User: The type II toxin-antitoxin system RelE/ParE family toxin from Nocardia presents a strand edge flanked by greasy and charged side chains. How does a 64-residue minibinder satisfy those backbone groups and cover the hydrocarbon without stranding a charge?

Target: MTGRRVLVEISPRADQQIYELPEQLRVTVRLALLDLLDDPLPLAKGAIPFQAGGEEIPDAYEWNLGGVTVFYNIIDTGPLLQVIVQVVLIDAL

Starting binder: LEFDDGIYTYIYIDKKGNIKSVKISAAAALALDDDDDDDIKDLIEEALLLNKKYYIIYFIPFKL

This is the structural model for those sequences.
Amino acid sequence: MTGRRVLVEISPRADQQIYELPEQLRVTVRLALLDLLDDPLPLAKGAIPFQAGGEEIPDAYEWNLGGVTVFYNIIDTGPLLQVIVQVVLIDAL
Amino acid sequence: LEFDDGIYTYIYIDKKGNIKSVKISAAAALALDDDDDDDIKDLIEEALLLNKKYYIIYFIPFKL
Repeated sequence: MTGRRVLVEISPRADQQIYELPEQLRVTVRLALLDLLDDPLPLAKGAIPFQAGGEEIPDAYEWNLGGVTVFYNIIDTGPLLQVIVQVVLIDAL
Repeated sequence: LEFDDGIYTYIYIDKKGNIKSVKISAAAALALDDDDDDDIKDLIEEALLLNKKYYIIYFIPFKL
């Protein structure tokens, strides 16, 4: 019951986006991925629900890290929290 | 509708408490022989079977 396992999955698109980041932002994102492995829940991180076309997408979040934003899903299967990192984008200025 | 055959990076804590990172497709991971200490196949199976959702994501590639 307690101590649920976490599986962090990074999509091929997000992997490429991380690879293309400037080194400082890439380090920031890599630390954030470990933080997701430790505690993926959006409230503790200040991640907000993701919206597309004005509609919230269920179980989808955007997490602004300062300079870069991570977009991910959380799927709670009961014994497993599945965290899918879908997109990693540099913030627009 | 579409089967996701891309190569994902999976990050997890194995049964010994070690942080693991592996780059593999879901199909290739499901074809692995299980190791006593590294159960990535079992984790991927649980994610697919228990959820039964497609996790096809409708993220817009050009978010403004």

Expert: The structures and outcomes here all come from a model that predicts structure, and none is a measurement. The binder's first strand pairs with that edge, its T9, I11 and I13 making backbone hydrogen bonds to target I10, V8 and R5. Its second helix covers the neighbouring sheet, while binder K23 and D39 form salt bridges with target D15 and R5. This is the initial working design.

User: What does I11R+A47L+F59S+K63G do to the binder?

Expert: It is far less likely to bind, by the model, and has no reliable placement. Arginine puts a charge where binder I11 lay against target V8 and L37, plausibly a poor match. Glycine also cannot replace binder K63's salt bridge to target E62, so the blame may be shared.

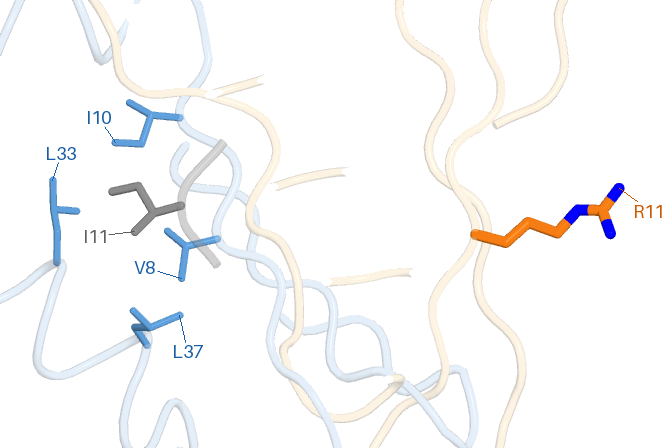
I11R laid onto the earlier pose near target V8, I10 and L37, with the old side chain gray, the new one orange and target residues blue. In every panel, a dashed line is a polar contact in that particular model; the description keeps to bonds found in a majority of the models.

User: And Y8S+L43E?

Expert: Binding is much less likely, by the model, which finds no clear arrangement. Serine lacks the ring that binder Y8 spreads across target E9 through P12, and glutamate brings charge to a helix position touching target R5 and L7. Either could cost nonpolar contact.

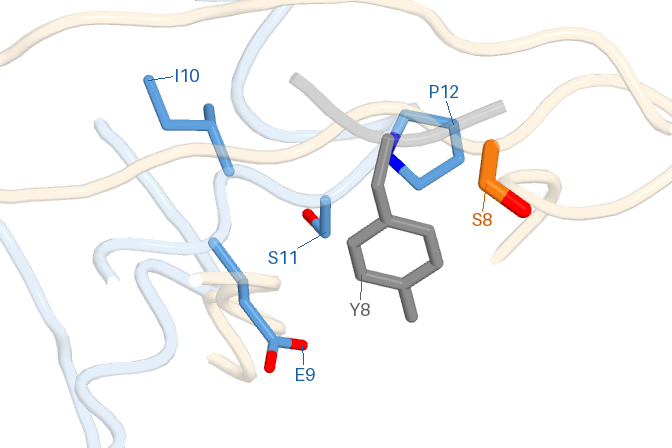
Y8S laid onto the earlier pose beside target E9, I10, S11 and P12.

User: What about Y10F+D39R+E46M?

Expert: Predicted chances of binding fall sharply, leaving the new contacts uncertain. D39R turns the loop partner of target R5 into a like charge, a plausible cause. However, Y10F also removes a hydroxyl near target E9, and E46M changes the helix surface against target P79 and L80.

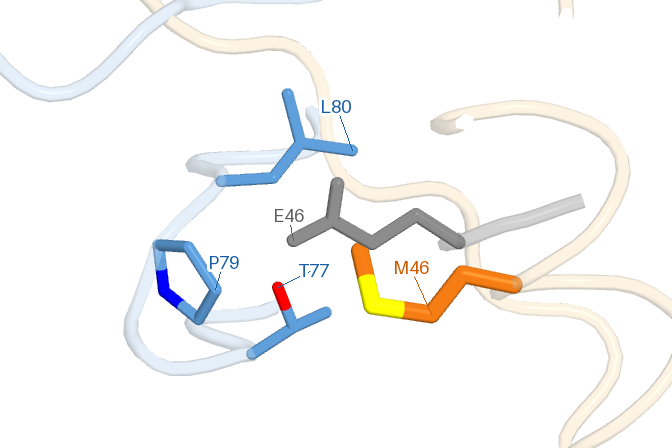
E46M laid onto the earlier pose near target T77, P79 and L80.

User: How does D39K+L50E+I60A fare?

Expert: It too is far less likely to bind, by the model, with no dependable docking. Lysine may repel target R5, glutamate replaces a leucine resting on target T77, and alanine shortens a side chain that only grazed target F50.

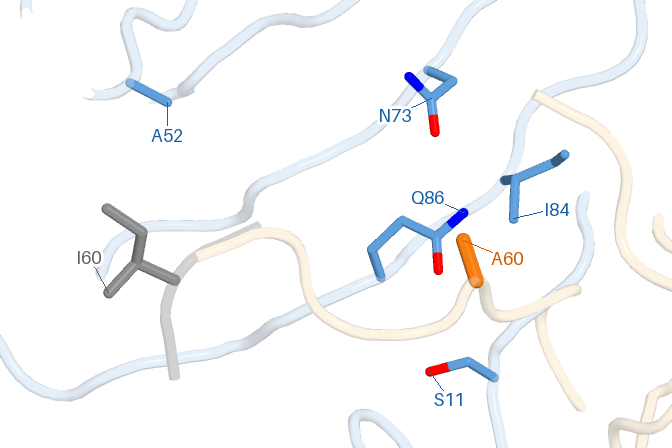
I60A laid onto the earlier pose, with target A52, N73, I84 and Q86.

User: What happens with I7W+K23Y+F59W?

Expert: The modelled likelihood of binding is about unchanged, and the working design stays. On the helix, binder W59 settles against target F50, F71, Q86 and V87, where phenylalanine made only light contact. That gain may be offset by losing the salt bridge to target D15 and binder Y55's hydrogen bond to target E9.

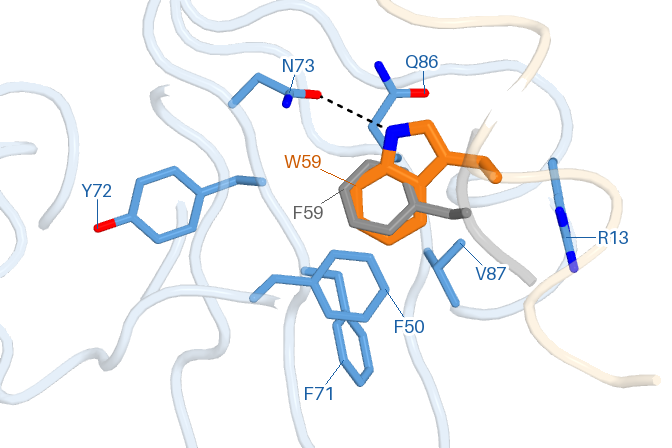
F59W with target F50, F71, Q86 and V87.

User: And T9F+Y12A+K15Y+Y55L?

Expert: The model makes binding far less likely and cannot place the binder with certainty. T9F and Y55L remove hydroxyls from residues that hydrogen-bond to target D15 and E9, while Y12A takes a ring off target L7. Together they probably undermine the paired strand and its surroundings.

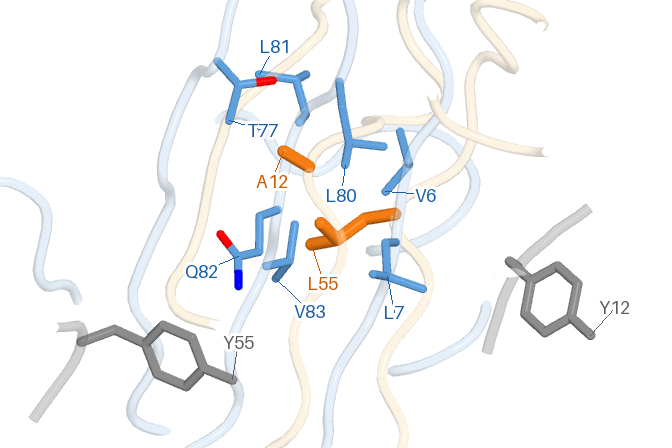
Y55L and Y12A laid onto the earlier pose, with target V6, L7, L80 and Q82.

User: What comes of G6E+Y8F+E46K+L50I?

Expert: This is more likely to bind, by the model, and becomes the working design. The contacts do not say why. Binder E6 skims target P12, F8 covers the stretch tyrosine did, K46 stays on target P79 and L80, and I50 lets go of target T77. Lysine might suit this acidic target, but no edit is isolated.

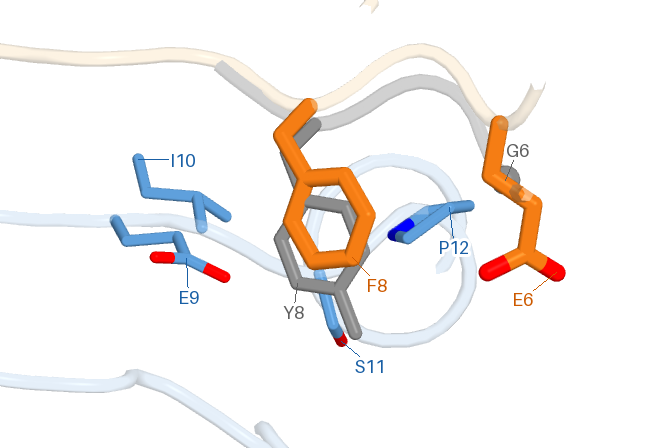
Y8F and G6E beside target E9, I10, S11 and P12.

User: From there, T9R+D39N+I57A?

Expert: Binding becomes much less likely in the prediction, with no settled complex. Arginine may crowd the strand where the small binder T9 fits against target I10 and reaches D15. Asparagine gives up the charge that pairs with target R5, and alanine trims a helix residue lying on target Q86.

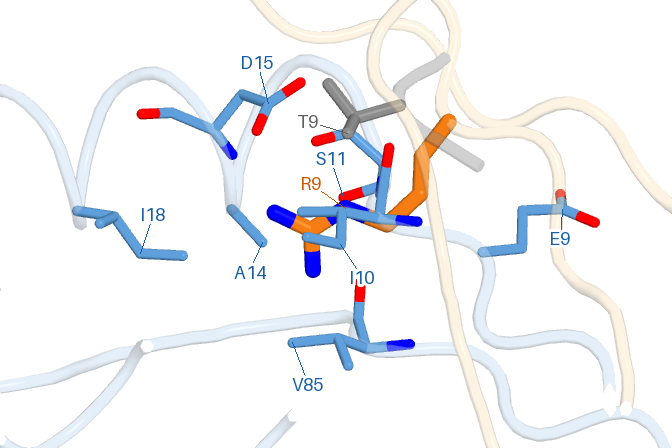
T9R laid onto the earlier pose near target I10, A14 and D15.

User: What about I7V+F8M+K15I+K46I?

Expert: By the model, it is less likely to bind. Binder M8 still meets target E9 and P12 but loses I10 and S11, suggesting that a flexible chain covers this stretch less well than a flat ring. Binder I46 trades target P79 for T77, and both loop edits remain peripheral.

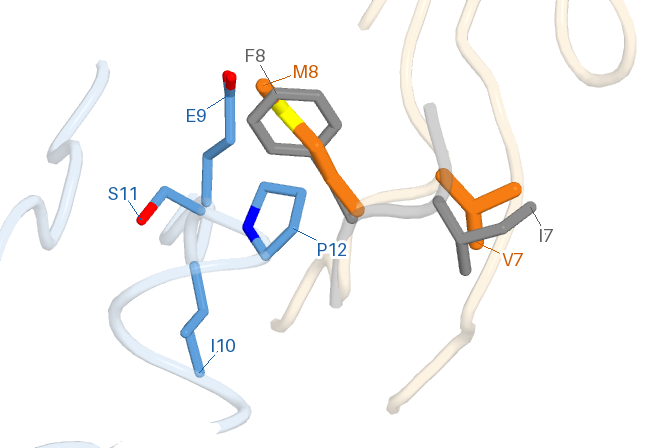
F8M and I7V beside target E9, I10, S11 and P12.

User: And I7W+I11Y+F59M?

Expert: The predicted chance of binding drops. Binder Y11 preserves isoleucine's backbone bond and neighbours. The clearer loss is on the helix, where the working design's F59 now nestles among target F50, A60, F71, Q86 and V87, and methionine holds none of them. New contacts elsewhere, including a salt bridge from binder D38 to target R5, apparently do not compensate.

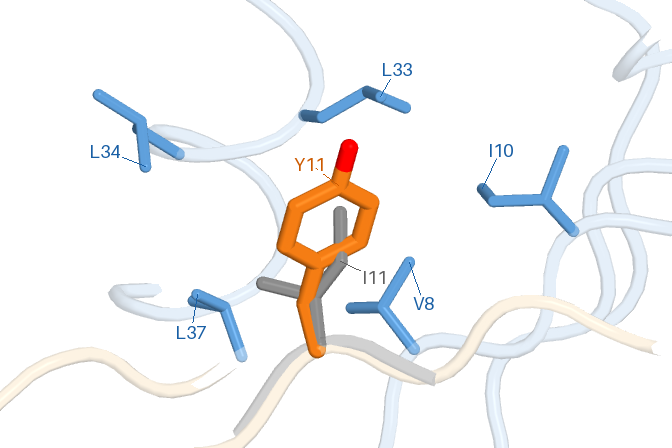
I11Y with target V8, I10, L33 and L37.

User: How does L43D+K46L+I57L+F59H compare?

Expert: It is less likely to bind, by the model, and the binder shifts. Its D43 takes over the salt bridge to target R5 from D39, and its I13 loses the backbone bond there. The more polar binder H59 leaves the patch around target F50 and F71. The new ion pair thus looks like an exchange amid other losses.

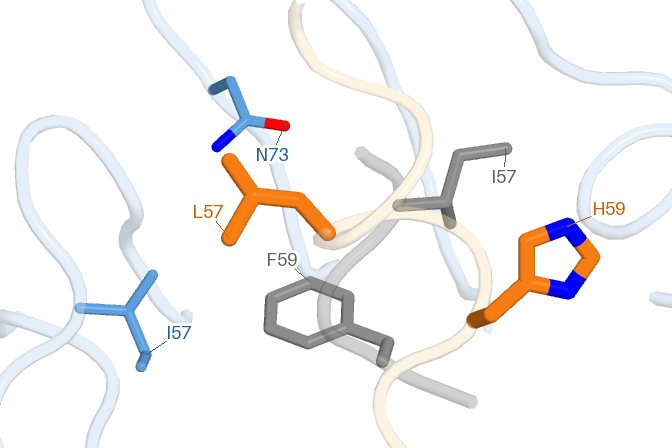
F59H and I57L near target I57 and N73, with the old binder laid onto the new pose.

User: What does Y10H+D14H+F59H+L64E do?

Expert: The computed likelihood of binding falls steeply, and no trustworthy arrangement emerges. Histidines replace binder Y10, which lies over target L7 and E9, and binder F59 at the aromatic patch. Smaller, polar rings may cover these surfaces poorly. The other edited positions had little or no contact.

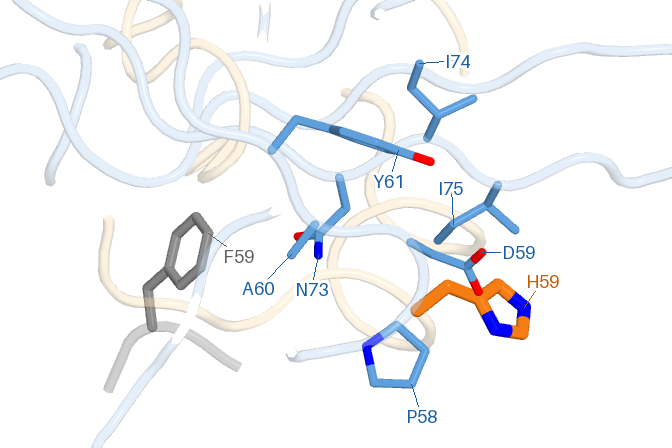
F59H laid onto the earlier pose, with target D59, A60 and N73.

User: And N51Q+Y58F+P61I?

Expert: The model finds this more likely to bind, so it becomes the working design. Previously idle helix positions all engage: binder Q51 hydrogen-bonds to target E9, F58 sits against target F50, A60, F71 and Q86, and I61 meets target F50, A52 and I57. Binder Y54 also gains a hydrogen bond to target D59. Removing proline may steady the helix while the nonpolar side chains cover the patch, though the credit cannot be divided.

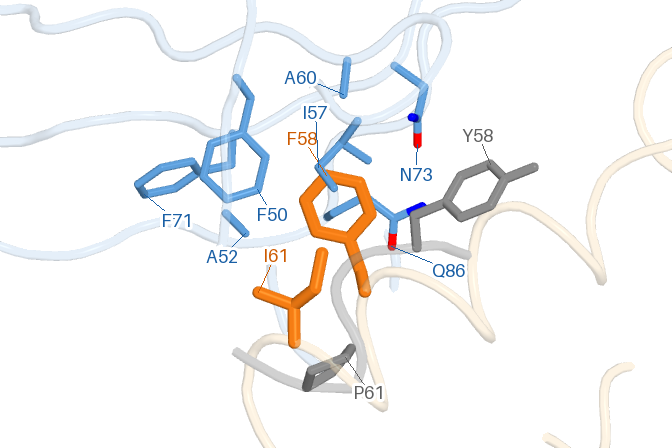
Y58F and P61I with target F50, A52, I57, A60 and F71.

User: What about F8Y+K15R+L43K+L64I?

Expert: That design is far less likely to bind, by the model. Binder K43 leaves target R5 and L7 for P79, and target R5 loses its bonds to binder I13 and D39, perhaps because a positive charge nearby disturbs that corner. Binder Y8 also loses target E9, and I64 only brushes target R13.

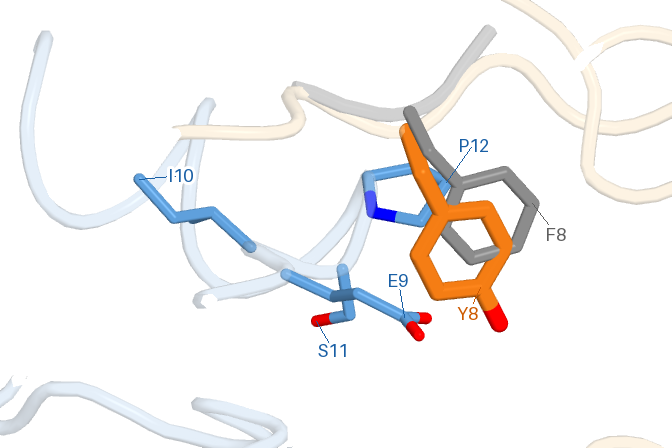
F8Y beside target E9, I10, S11 and P12.

User: How does L43D+K63N turn out?

Expert: Binding is less likely, according to the model. Binder D43 abandons target R5 and L7 to hydrogen-bond with target T77, and the salt bridge from binder D39 disappears. Binder position 63 has no lasting contact before or after, making the lost leucine the likelier cause.

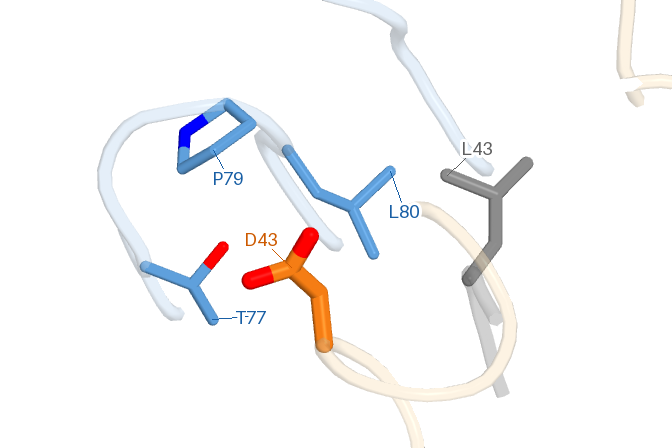
L43D near target T77, P79 and L80, with the old binder laid onto the new pose.

User: And D33K+I60K?

Expert: It is more likely to bind, by the model, and is carried forward as the working design. Neither position, one in a loop and one on the helix, holds the target before or after. Elsewhere binder F8, I19 and I50 gain contact with target I10, L37 and Q82, while binder I11 and Y55 lose some contacts. Both proteins are acidic, so reduced long-range repulsion is a possible explanation.

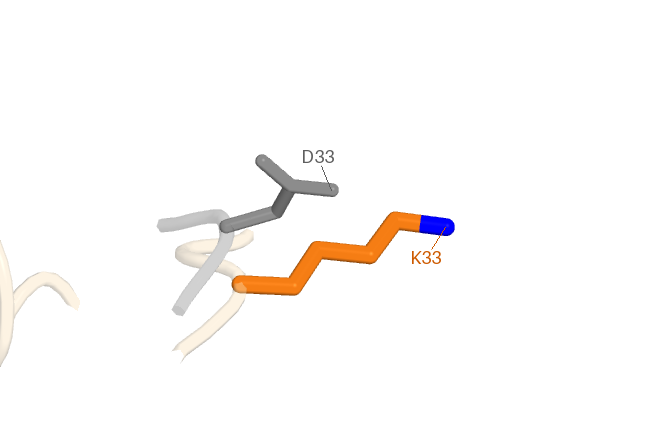
D33K, with no target residue close enough to be drawn.

User: What happens with I13K+K23T+Q51N+K63N?

Expert: The modelled chance of binding declines. Binder K13 keeps its strand contacts and adds a salt bridge to target D38, but T23 loses the one to target D15, and the shorter N51 no longer reaches target E9. Those losses may outweigh the new pair.

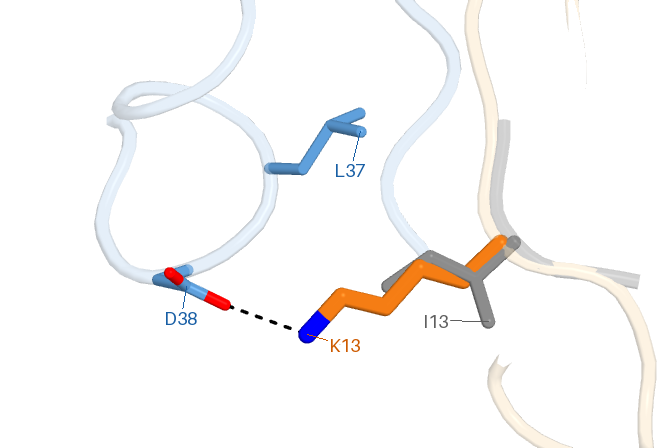
I13K beside target L37 and D38.

User: What about Y55F+F59H?

Expert: It is about as likely to bind, by the model, and is not adopted. Binder F55 rests on target P12 as tyrosine did. Binder F59 has no regular contact now that F58 occupies the aromatic patch, which probably explains why histidine is tolerated here.

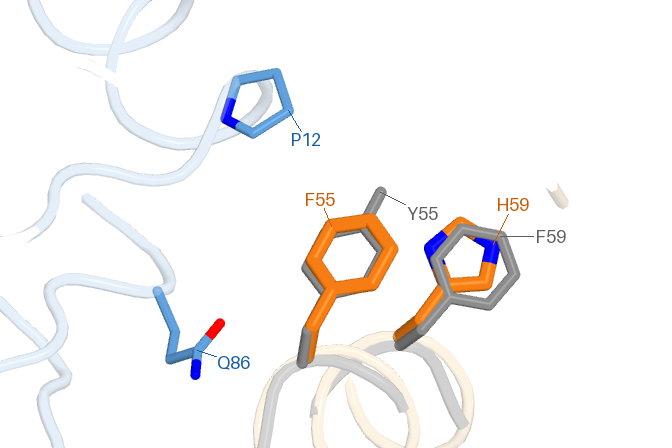
Y55F and F59H with target P12 and Q86.

User: And I7E+I11L+I50S?

Expert: The model makes this less likely to bind. Binder L11 keeps the strand pairing and adds target L33, but S50 scarcely reaches target I75 and Q82, which isoleucine covered. Binder I19 loses target L37, and the salt bridge to target D15 breaks, possibly influenced by the new acid at binder position 7.

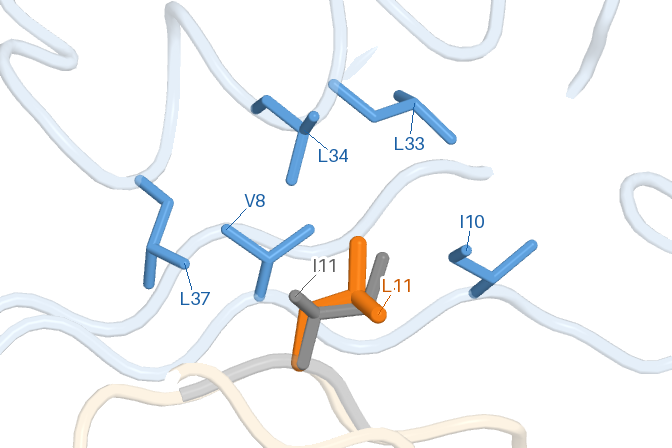
I11L with target V8, I10, L33 and L37.

User: Which design is best overall, and what does this target want?

Expert: The best carries G6E+Y8F+D33K+E46K+L50I+N51Q+Y58F+I60K+P61I. By the model, it is far more likely to bind than the start, and its interface is predicted with confidence.

Its sequence: LEFDDEIFTYIYIDKKGNIKSVKISAAAALALKDDDDDDIKDLIEKALLIQKKYYIIFFKIFKL

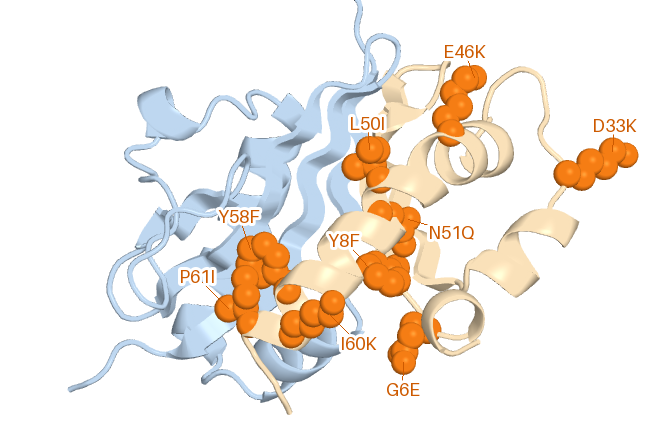
The whole final complex, with the target pale blue, the binder pale orange and side chains that differ from the start as orange spheres.

Because edits come in groups, preferences at single positions are inferences. The predictions favor a binder strand paired along target R5 to I10, with phenylalanine at 8, a small hydrogen-bonding threonine at 9, tyrosines at 10 and 12 over target L7, and isoleucines at 11 and 13. Beside it, they favor an acid at binder 39 for target R5 and, less firmly, lysine at 23 for target D15.

On the binder's helix, they favor nonpolar L43 and I50, Q51 reaching target E9, Y54 bonding to target D59, and hydrophobic F58 and I61 over the patch around target F50. Lysines away from the interface, at binder 33 and 60, appear helpful together. The predictions argue against charge at binder 11 or 43, bulk at 9, losing the ring at 8 or the acid at 39, and uncovering the target's aromatic patch.